Q: How can a small helical binder cover a surface where aromatic rings and methionines lie among charged side chains? It has to bury the greasy groups without stranding the polar ones. The target is a YdhG-like domain-containing protein from Sphingobacteriaceae, and the minibinder has 64 residues.

Target: MKTDFIEIFQTIRAVLQPYATLGFSNRINSETTYDLWSDKNVVIDGEKRNELYFAAVMIHKGHVGFYYMPVYAEPEMKRIFDPSLLKLLKGKSCFHIKKLDDALLGHIENALAEGYRLYKEKAWV

Starting binder: GEEEEEEKKIIELLRKYFSERDIEYALKILDIFGVETVDEVKDMADYMKRAGFIYSFIVFLKKQ

In silico complex, binder last:
Amino acid sequence: MKTDFIEIFQTIRAVLQPYATLGFSNRINSETTYDLWSDKNVVIDGEKRNELYFAAVMIHKGHVGFYYMPVYAEPEMKRIFDPSLLKLLKGKSCFHIKKLDDALLGHIENALAEGYRLYKEKAWV
Amino acid sequence: GEEEEEEKKIIELLRKYFSERDIEYALKILDIFGVETVDEVKDMADYMKRAGFIYSFIVFLKKQ
């Protein structure tokens, strides 16, 4: 069980980093922030886009934020989340992590894999 | 009320980072991410400005 926010951040960043080899790009890589974007040119609802947000991890004063755009883009994805992850969702797209065990990390890994499948299916990455 | 006072503080903070036009989009993004505290607002505003974040959400905002 991890409760140190630096350790939690580093652990989640390590799970995010392989996605930078799967068509996403990283814009910010610091001691407190790691993010993933798609730079693919797409048309969504008749609008041209040259970038789409996917996910990020960021240290805040009171928690580590796991920012996960697929659940906002497709709310039906909430059905695939374990309750232990879903309970941490604030707003529509950010999970607030204060404690991280292996089970929760596995749920985060599964969420990322499913979000990636969604982005690939939609040709957003 | 207390919620209105907090929103005013958040808007004043966002004016340090964004134009009046962009503040509307920034508020929607903060709502999507469930950002509630002034400390979180500062962290996210700095990130949004550095990453060029606001335009990425326009289409998604229309869908929601």
């Amino acid at each position: 069980m991890k409760t140190d926010f630096i350790e939690i951040f580093q652990t989640i960043r390590a799970v995010l980093q392989p996605y930078a080899t799967l068509g996403f790009s990283n814009r910010i890589n610091s001691e407190t922030t790691y993010d993933l974007w798609s730079d693919k040119n797409v048309v969504i609802d008749g609008e041209k886009r040259n970038e789409l947000y996917f996910a990020a991890v960021m240290i805040h004063k009171g928690h580590v934020g796991f920012y996960y755009m697929p659940v906002y883009a497709e709310p039906e994805m909430k059905r695939i989340f374990d309750p232990s992850l879903l309970k941490l969702l604030k707003g529509k797209s950010c999970f607030h992590i204060k404690k991280l065990d292996d089970a929760l990390l596995g749920h985060i890994e599964n969420a990322l894999a499913e979000g990636y499948r969604l982005y690939k299916e939609k040709a957003w990455v | 009320g207390e919620e209105e006072e907090e929103e005013k503080k958040i808007i004043e903070l966002l004016r340090k980072y964004f134009s009046e036009r962009d503040i509307e989009y920034a508020l929607k993004i903060l709502d999507i991410f469930g950002v509630e505290t002034v400390d979180e607002v500062k962290d996210m505003a700095d990130y949004m400005k550095r990453a060029g974040f606001i335009y990425s959400f326009i289409v998604f905002l229309k869908k929601q």

A: The structures and binding changes discussed here are computed, not measured. At the start, binder F33, M44, Y47 and F57 rest against the target's strands, while binder F60 reaches target M69 and Y72 on a helix. Each candidate is made from the current lead and compared with it.

Q: What follows from binder edits F to M at position 33, E to Y at 40, F to Y at 53 and I to E at 58?

A: The predicted effect is strongly negative. In the current lead, binder F33 nestles against target Y53, Y67, S93 and C94, and binder E40 hydrogen-bonds to target H63. The candidate cannot be placed reliably, so its contacts are unknown.

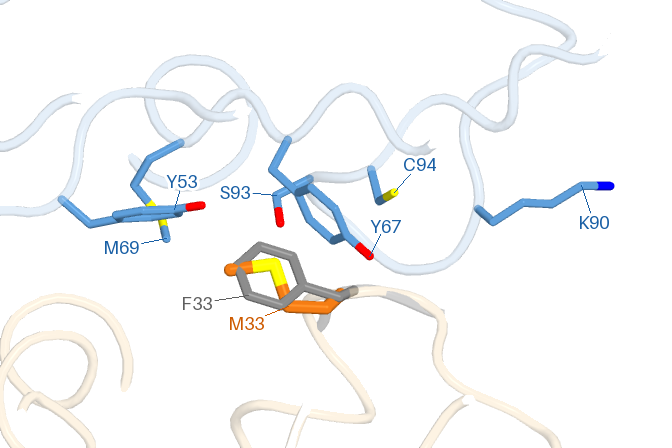
F to M at position 33 near target Y53, Y67 and C94, with the old side chain gray, the new one orange and target residues blue. Only one of the repeated predictions is pictured each time, with dashes for its possible hydrogen bonds; the text follows the consensus of the predictions, so the two can differ.

Q: And G to N at position 34 with E to Y at 40?

A: This pair is predicted to impair binding greatly, leaving no dependable pose. Tyrosine may fit poorly where glutamate meets target H60 and H63, or the binder's loop may need glycine's flexibility.

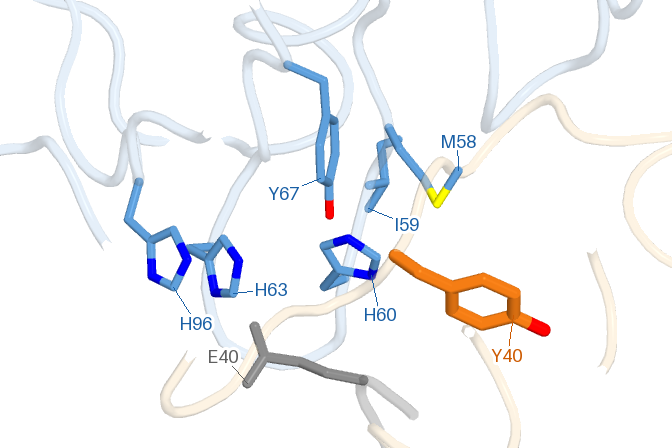
E to Y at position 40, overlaid on the earlier pose, near target H60 and H63.

Q: What about G to Q at position 34, Y to I at 47, A to I at 51 and F to V at 60?

A: The calculation heavily disfavors them. Binder Y47 normally hydrogen-bonds to target D35 and Y53, which isoleucine's side chain cannot do, and valine lacks the reach of binder F60. Either loss could matter, but the new arrangement is uncertain.

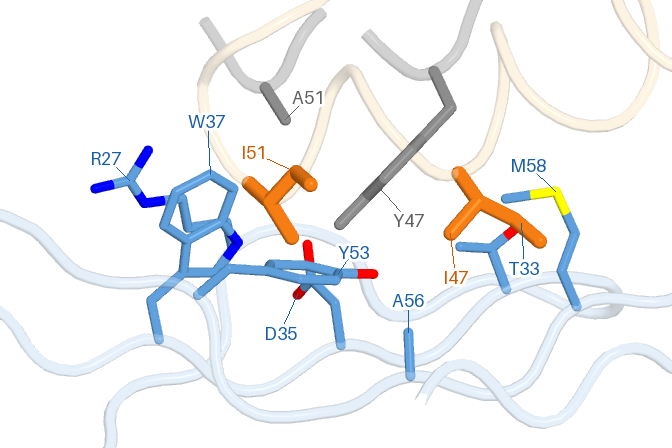
Y to I at position 47 and A to I at 51, overlaid on the earlier pose, near target R27, D35 and Y53.

Q: How do I to H at position 32, F to H at 33 and Q to Y at 64 fare?

A: They are computed to be very unfavorable, with no clear docking. Binder I32 lies against target Y72, and its neighbor F33 against other tyrosines. Histidines may be too polar for that patch.

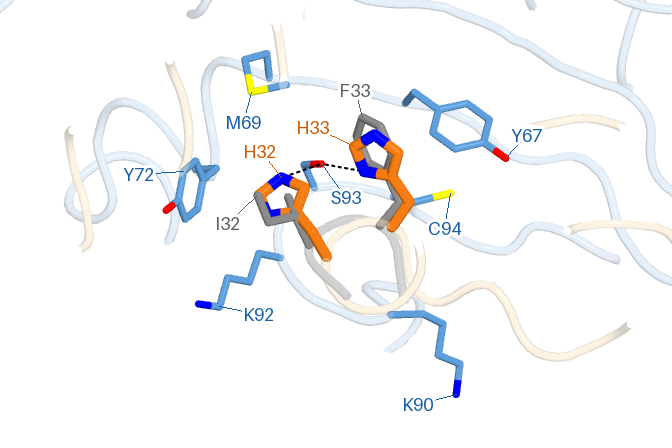
I to H at position 32 and F to H at 33, near target Y67, Y72 and S93.

Q: Suppose the edits are F to V at position 33, D to E at 43, Y to W at 55 and F to V at 60?

A: The modelled interface deteriorates sharply, and no trustworthy pose emerges. Two well-packed binder rings give way to small valines, plausibly leaving gaps, although the other edits may contribute.

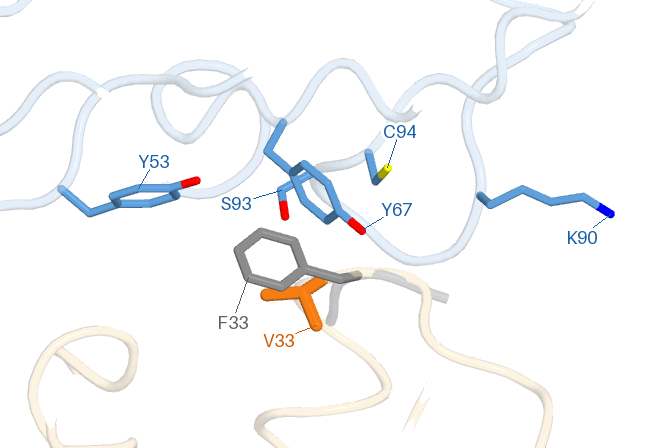
F to V at position 33, near target Y53, Y67 and S93.

Q: What of Y to N at position 47 and Q to V at 64?

A: The predicted effect is again strongly negative. Asparagine probably cannot span target I28, D35 and M58 as tyrosine does, and valine cannot reproduce glutamine's hydrogen bond to the backbone of target Y72. Without a reliable pose, both explanations remain inferences.

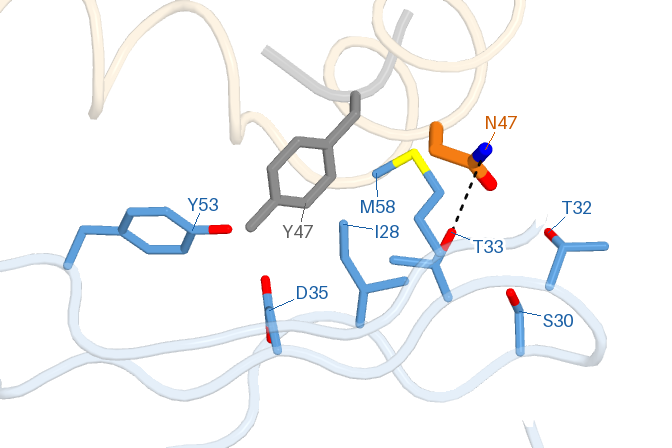
Y to N at position 47, near target I28, D35 and M58.

Q: And F to V at position 33, M to R at 44, F to A at 53 and F to N at 60?

A: These are predicted to impair binding severely, with the placement unresolved. Three contacting rings disappear, and a charge replaces binder M44, which lies against target M58, H60 and Y67. Lost hydrophobic packing is a likely cause.

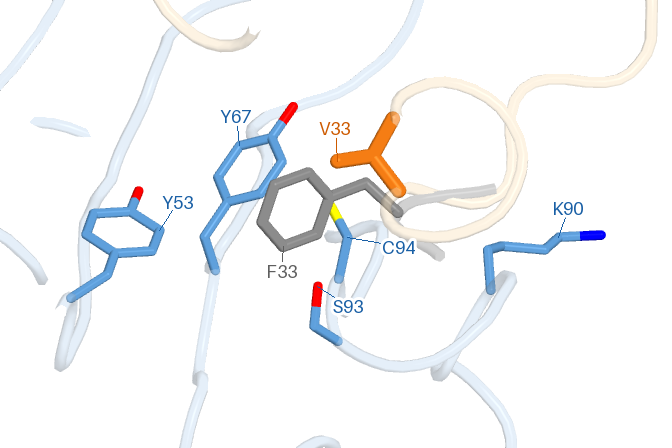
F to V at position 33, beside target Y53, Y67 and C94.

Q: What happens with D to K at position 43 and V to P at 59?

A: The modelled interface improves, and this becomes the current lead. Binder D43 hydrogen-bonds to target H60; the longer lysine instead bonds to target T32 and lies along M58 and H60. Proline, in the binder's fourth helix, keeps target I44 and R49 but drops E47, and binder Q64 stops packing against target Y72. Lysine's reach may explain the gain, though neither edit is isolated.

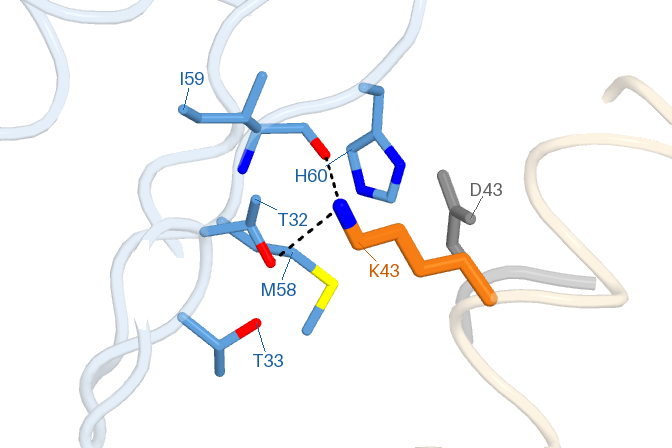
D to K at position 43, near target T32, M58 and H60.

Q: How about I to V at position 54 and S to V at 56?

A: The pair is strongly disfavored by the calculation. Binder position 54 has no lasting target contact either way. Valine at 56 still touches target W37 but loses serine's packing and hydrogen bond with target E51, which may be costly in this setting.

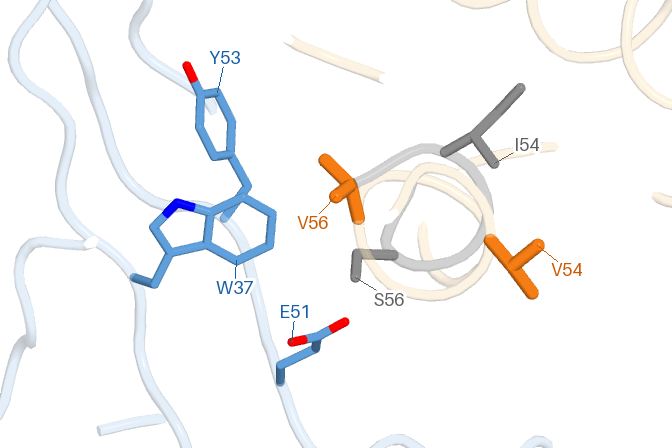
S to V at position 56 and I to V at 54, with target W37, E51 and Y53.

Q: And E to D at position 40, F to N at 53 and I to V at 54?

A: The predicted effect is positive, so all three carry forward. The shorter acid hydrogen-bonds to target H60 instead of H63, perhaps a better fit. Binder F53 has no persistent contact by this stage, so little seems lost with an asparagine that grazes target E51. Binder V54 stays off the interface.

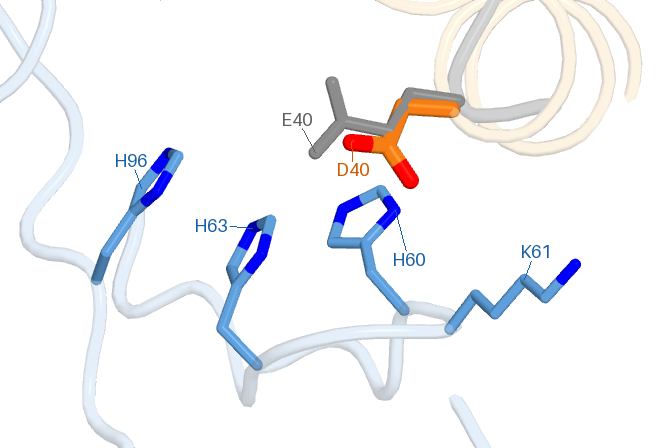
E to D at position 40, near target H60 and H63.

Q: What comes of R to F at position 50, F to N at 57, P to T at 59 and K to R at 63?

A: The modelled interface deteriorates greatly, and the binder shifts. Its F57 ring, against target W37 and Y53, becomes an asparagine that touches target L52 and bonds to the Y53 backbone. Binder P59, here contacting target R49, M69, Y72 and W124, becomes a disengaged threonine. Binder F50 meets target I28 and binder R63 pairs with target E47, apparently without compensating.

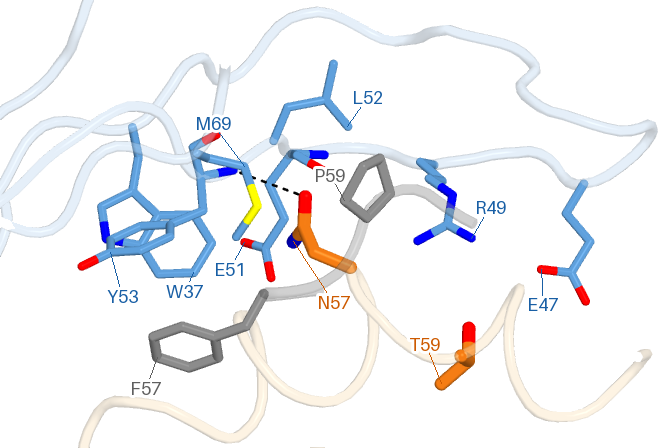
F to N at position 57 and P to T at 59, near target W37, R49 and Y53.

Q: What about I to V at position 32, N to I at 53, S to V at 56 and K to R at 63?

A: This candidate is predicted to improve binding and becomes the current lead. Binder V32 preserves the backbone hydrogen bonds to target K92 and S93. Binder I53 gains packing against target W37 and Y53, while V56 trades serine's hydrogen bond for added contact with target L52. Where lysine only brushes the target, binder R63 forms a salt bridge with target D45 and bonds to the A73 backbone. Valine at 56 thus appears in both a favored and a disfavored candidate, suggesting that its neighbors matter.

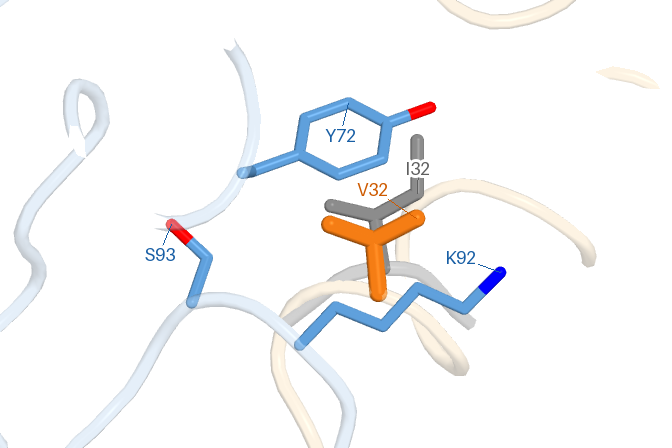
I to V at position 32, near target Y72, K92 and S93.

Q: How do D to V at position 39, K to T at 43, A to I at 51 and I to N at 53 compare?

A: They are computed to be unfavorable. The salt bridge to target K61, the hydrogen bond to target T32 and binder I53's packing all vanish. New contacts from binder I51 to target R27 and W37 seem insufficient to offset this.

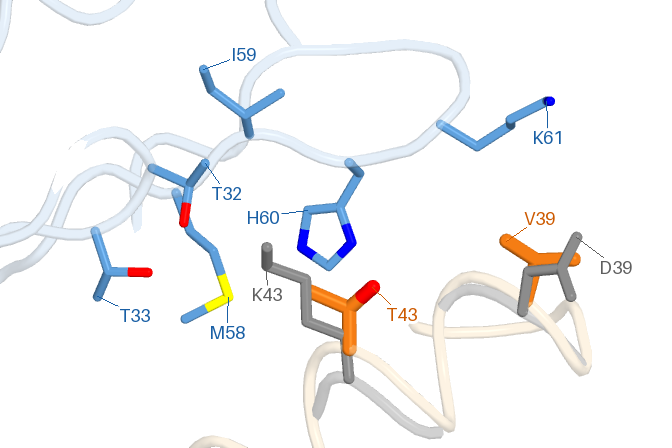
K to T at position 43 and D to V at 39, near target T32, H60 and K61.

Q: And V to A at position 35, E to D at 36, D to P at 46 and F to L at 57?

A: The calculation disfavors these by a wide margin. Binder F57 lies against target Y53, M69 and Y72, whereas leucine holds none of them. The other positions hardly meet the target, though proline could distort the binder's third helix.

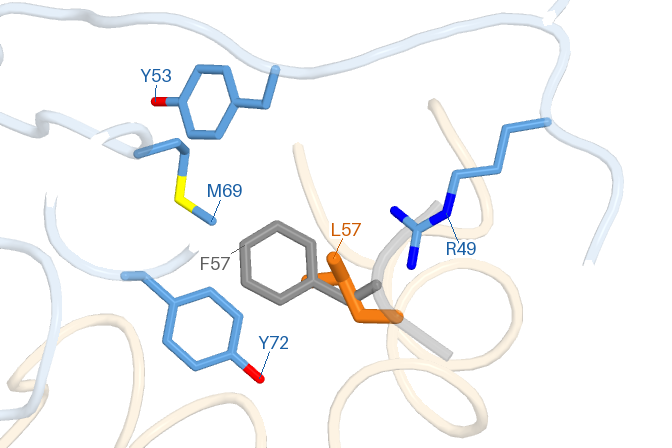
F to L at position 57, near target Y53, M69 and Y72.

Q: What follows from I to V at position 29, R to E at 50 and A to L at 51?

A: The predicted effect is large and negative. Binder position 29 stays clear of the target, E50 gains packing against target I28, and L51 against target R27, I28 and W37. Binder Y47 loses a hydrogen bond to target W37, but the contacts do not readily explain so steep a decline.

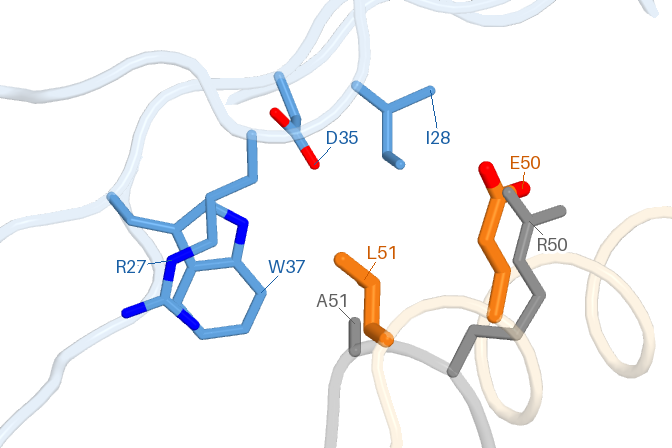
A to L at position 51 and R to E at 50, near target R27, I28 and W37.

Q: What of F to W at position 33, G to S at 34 and M to S at 44?

A: These are computed to be highly unfavorable, with no credible pose. Tryptophan may crowd the space by target Y53 and Y67, while serine probably cannot replace methionine's packing against target M58.

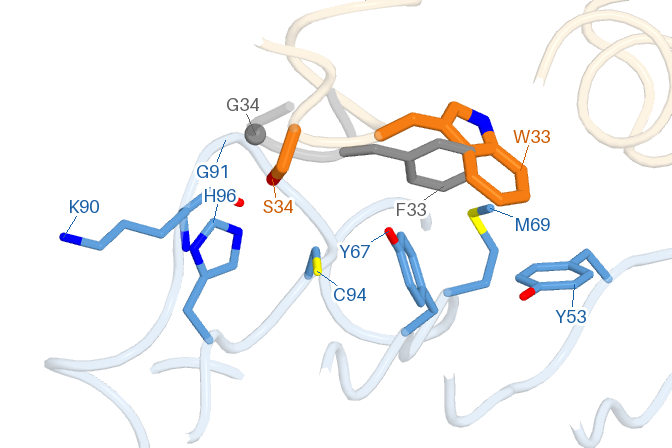
F to W at position 33 and G to S at 34, near target Y53, Y67 and H96.

Q: Which design is best overall?

A: The candidate that introduces binder V32, I53, V56 and R63 and inherits D40, K43, V54 and P59. It is predicted to bind far better than the start, with a confidently modelled interface.

Its sequence is: GEEEEEEKKIIELLRKYFSERDIEYALKILDVFGVETVDDVKKMADYMKRAGIVYVFIPFLKRQ

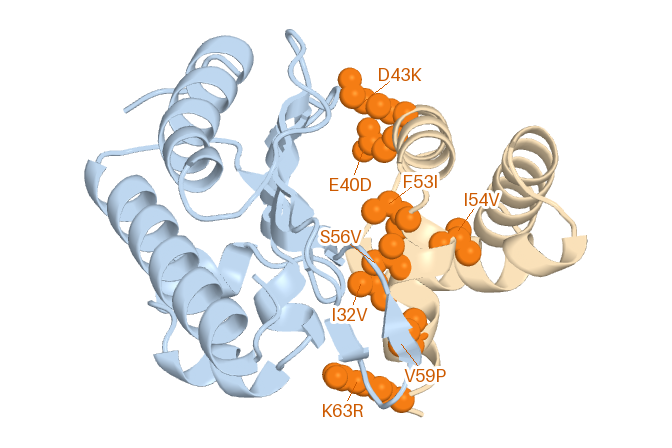
The final complex, with the target pale blue, the binder pale orange and side chains that differ from the start as orange spheres.

Q: What does this target want from a binder?

A: The predictions favor a hydrophobic center built from binder F33, M44, Y47, F57 and F60, with the tyrosine also bonding to target D35. Branched side chains at binder 53 and 56 together cover target W37, and the backbone at binder 32 pairs with target K92 and S93.

Around that center they favor matched polar groups: acids at binder 39 and 40 for target K61 and H60, lysine at 43 for target T32, and bases at 62 and 63 for target E47 and D45.

Because the edits come in groups, individual preferences are inferred. Still, the predictions argue against replacing the central rings, making binder 44 polar or enlarging binder G34 or A51, since every candidate that does so is disfavored.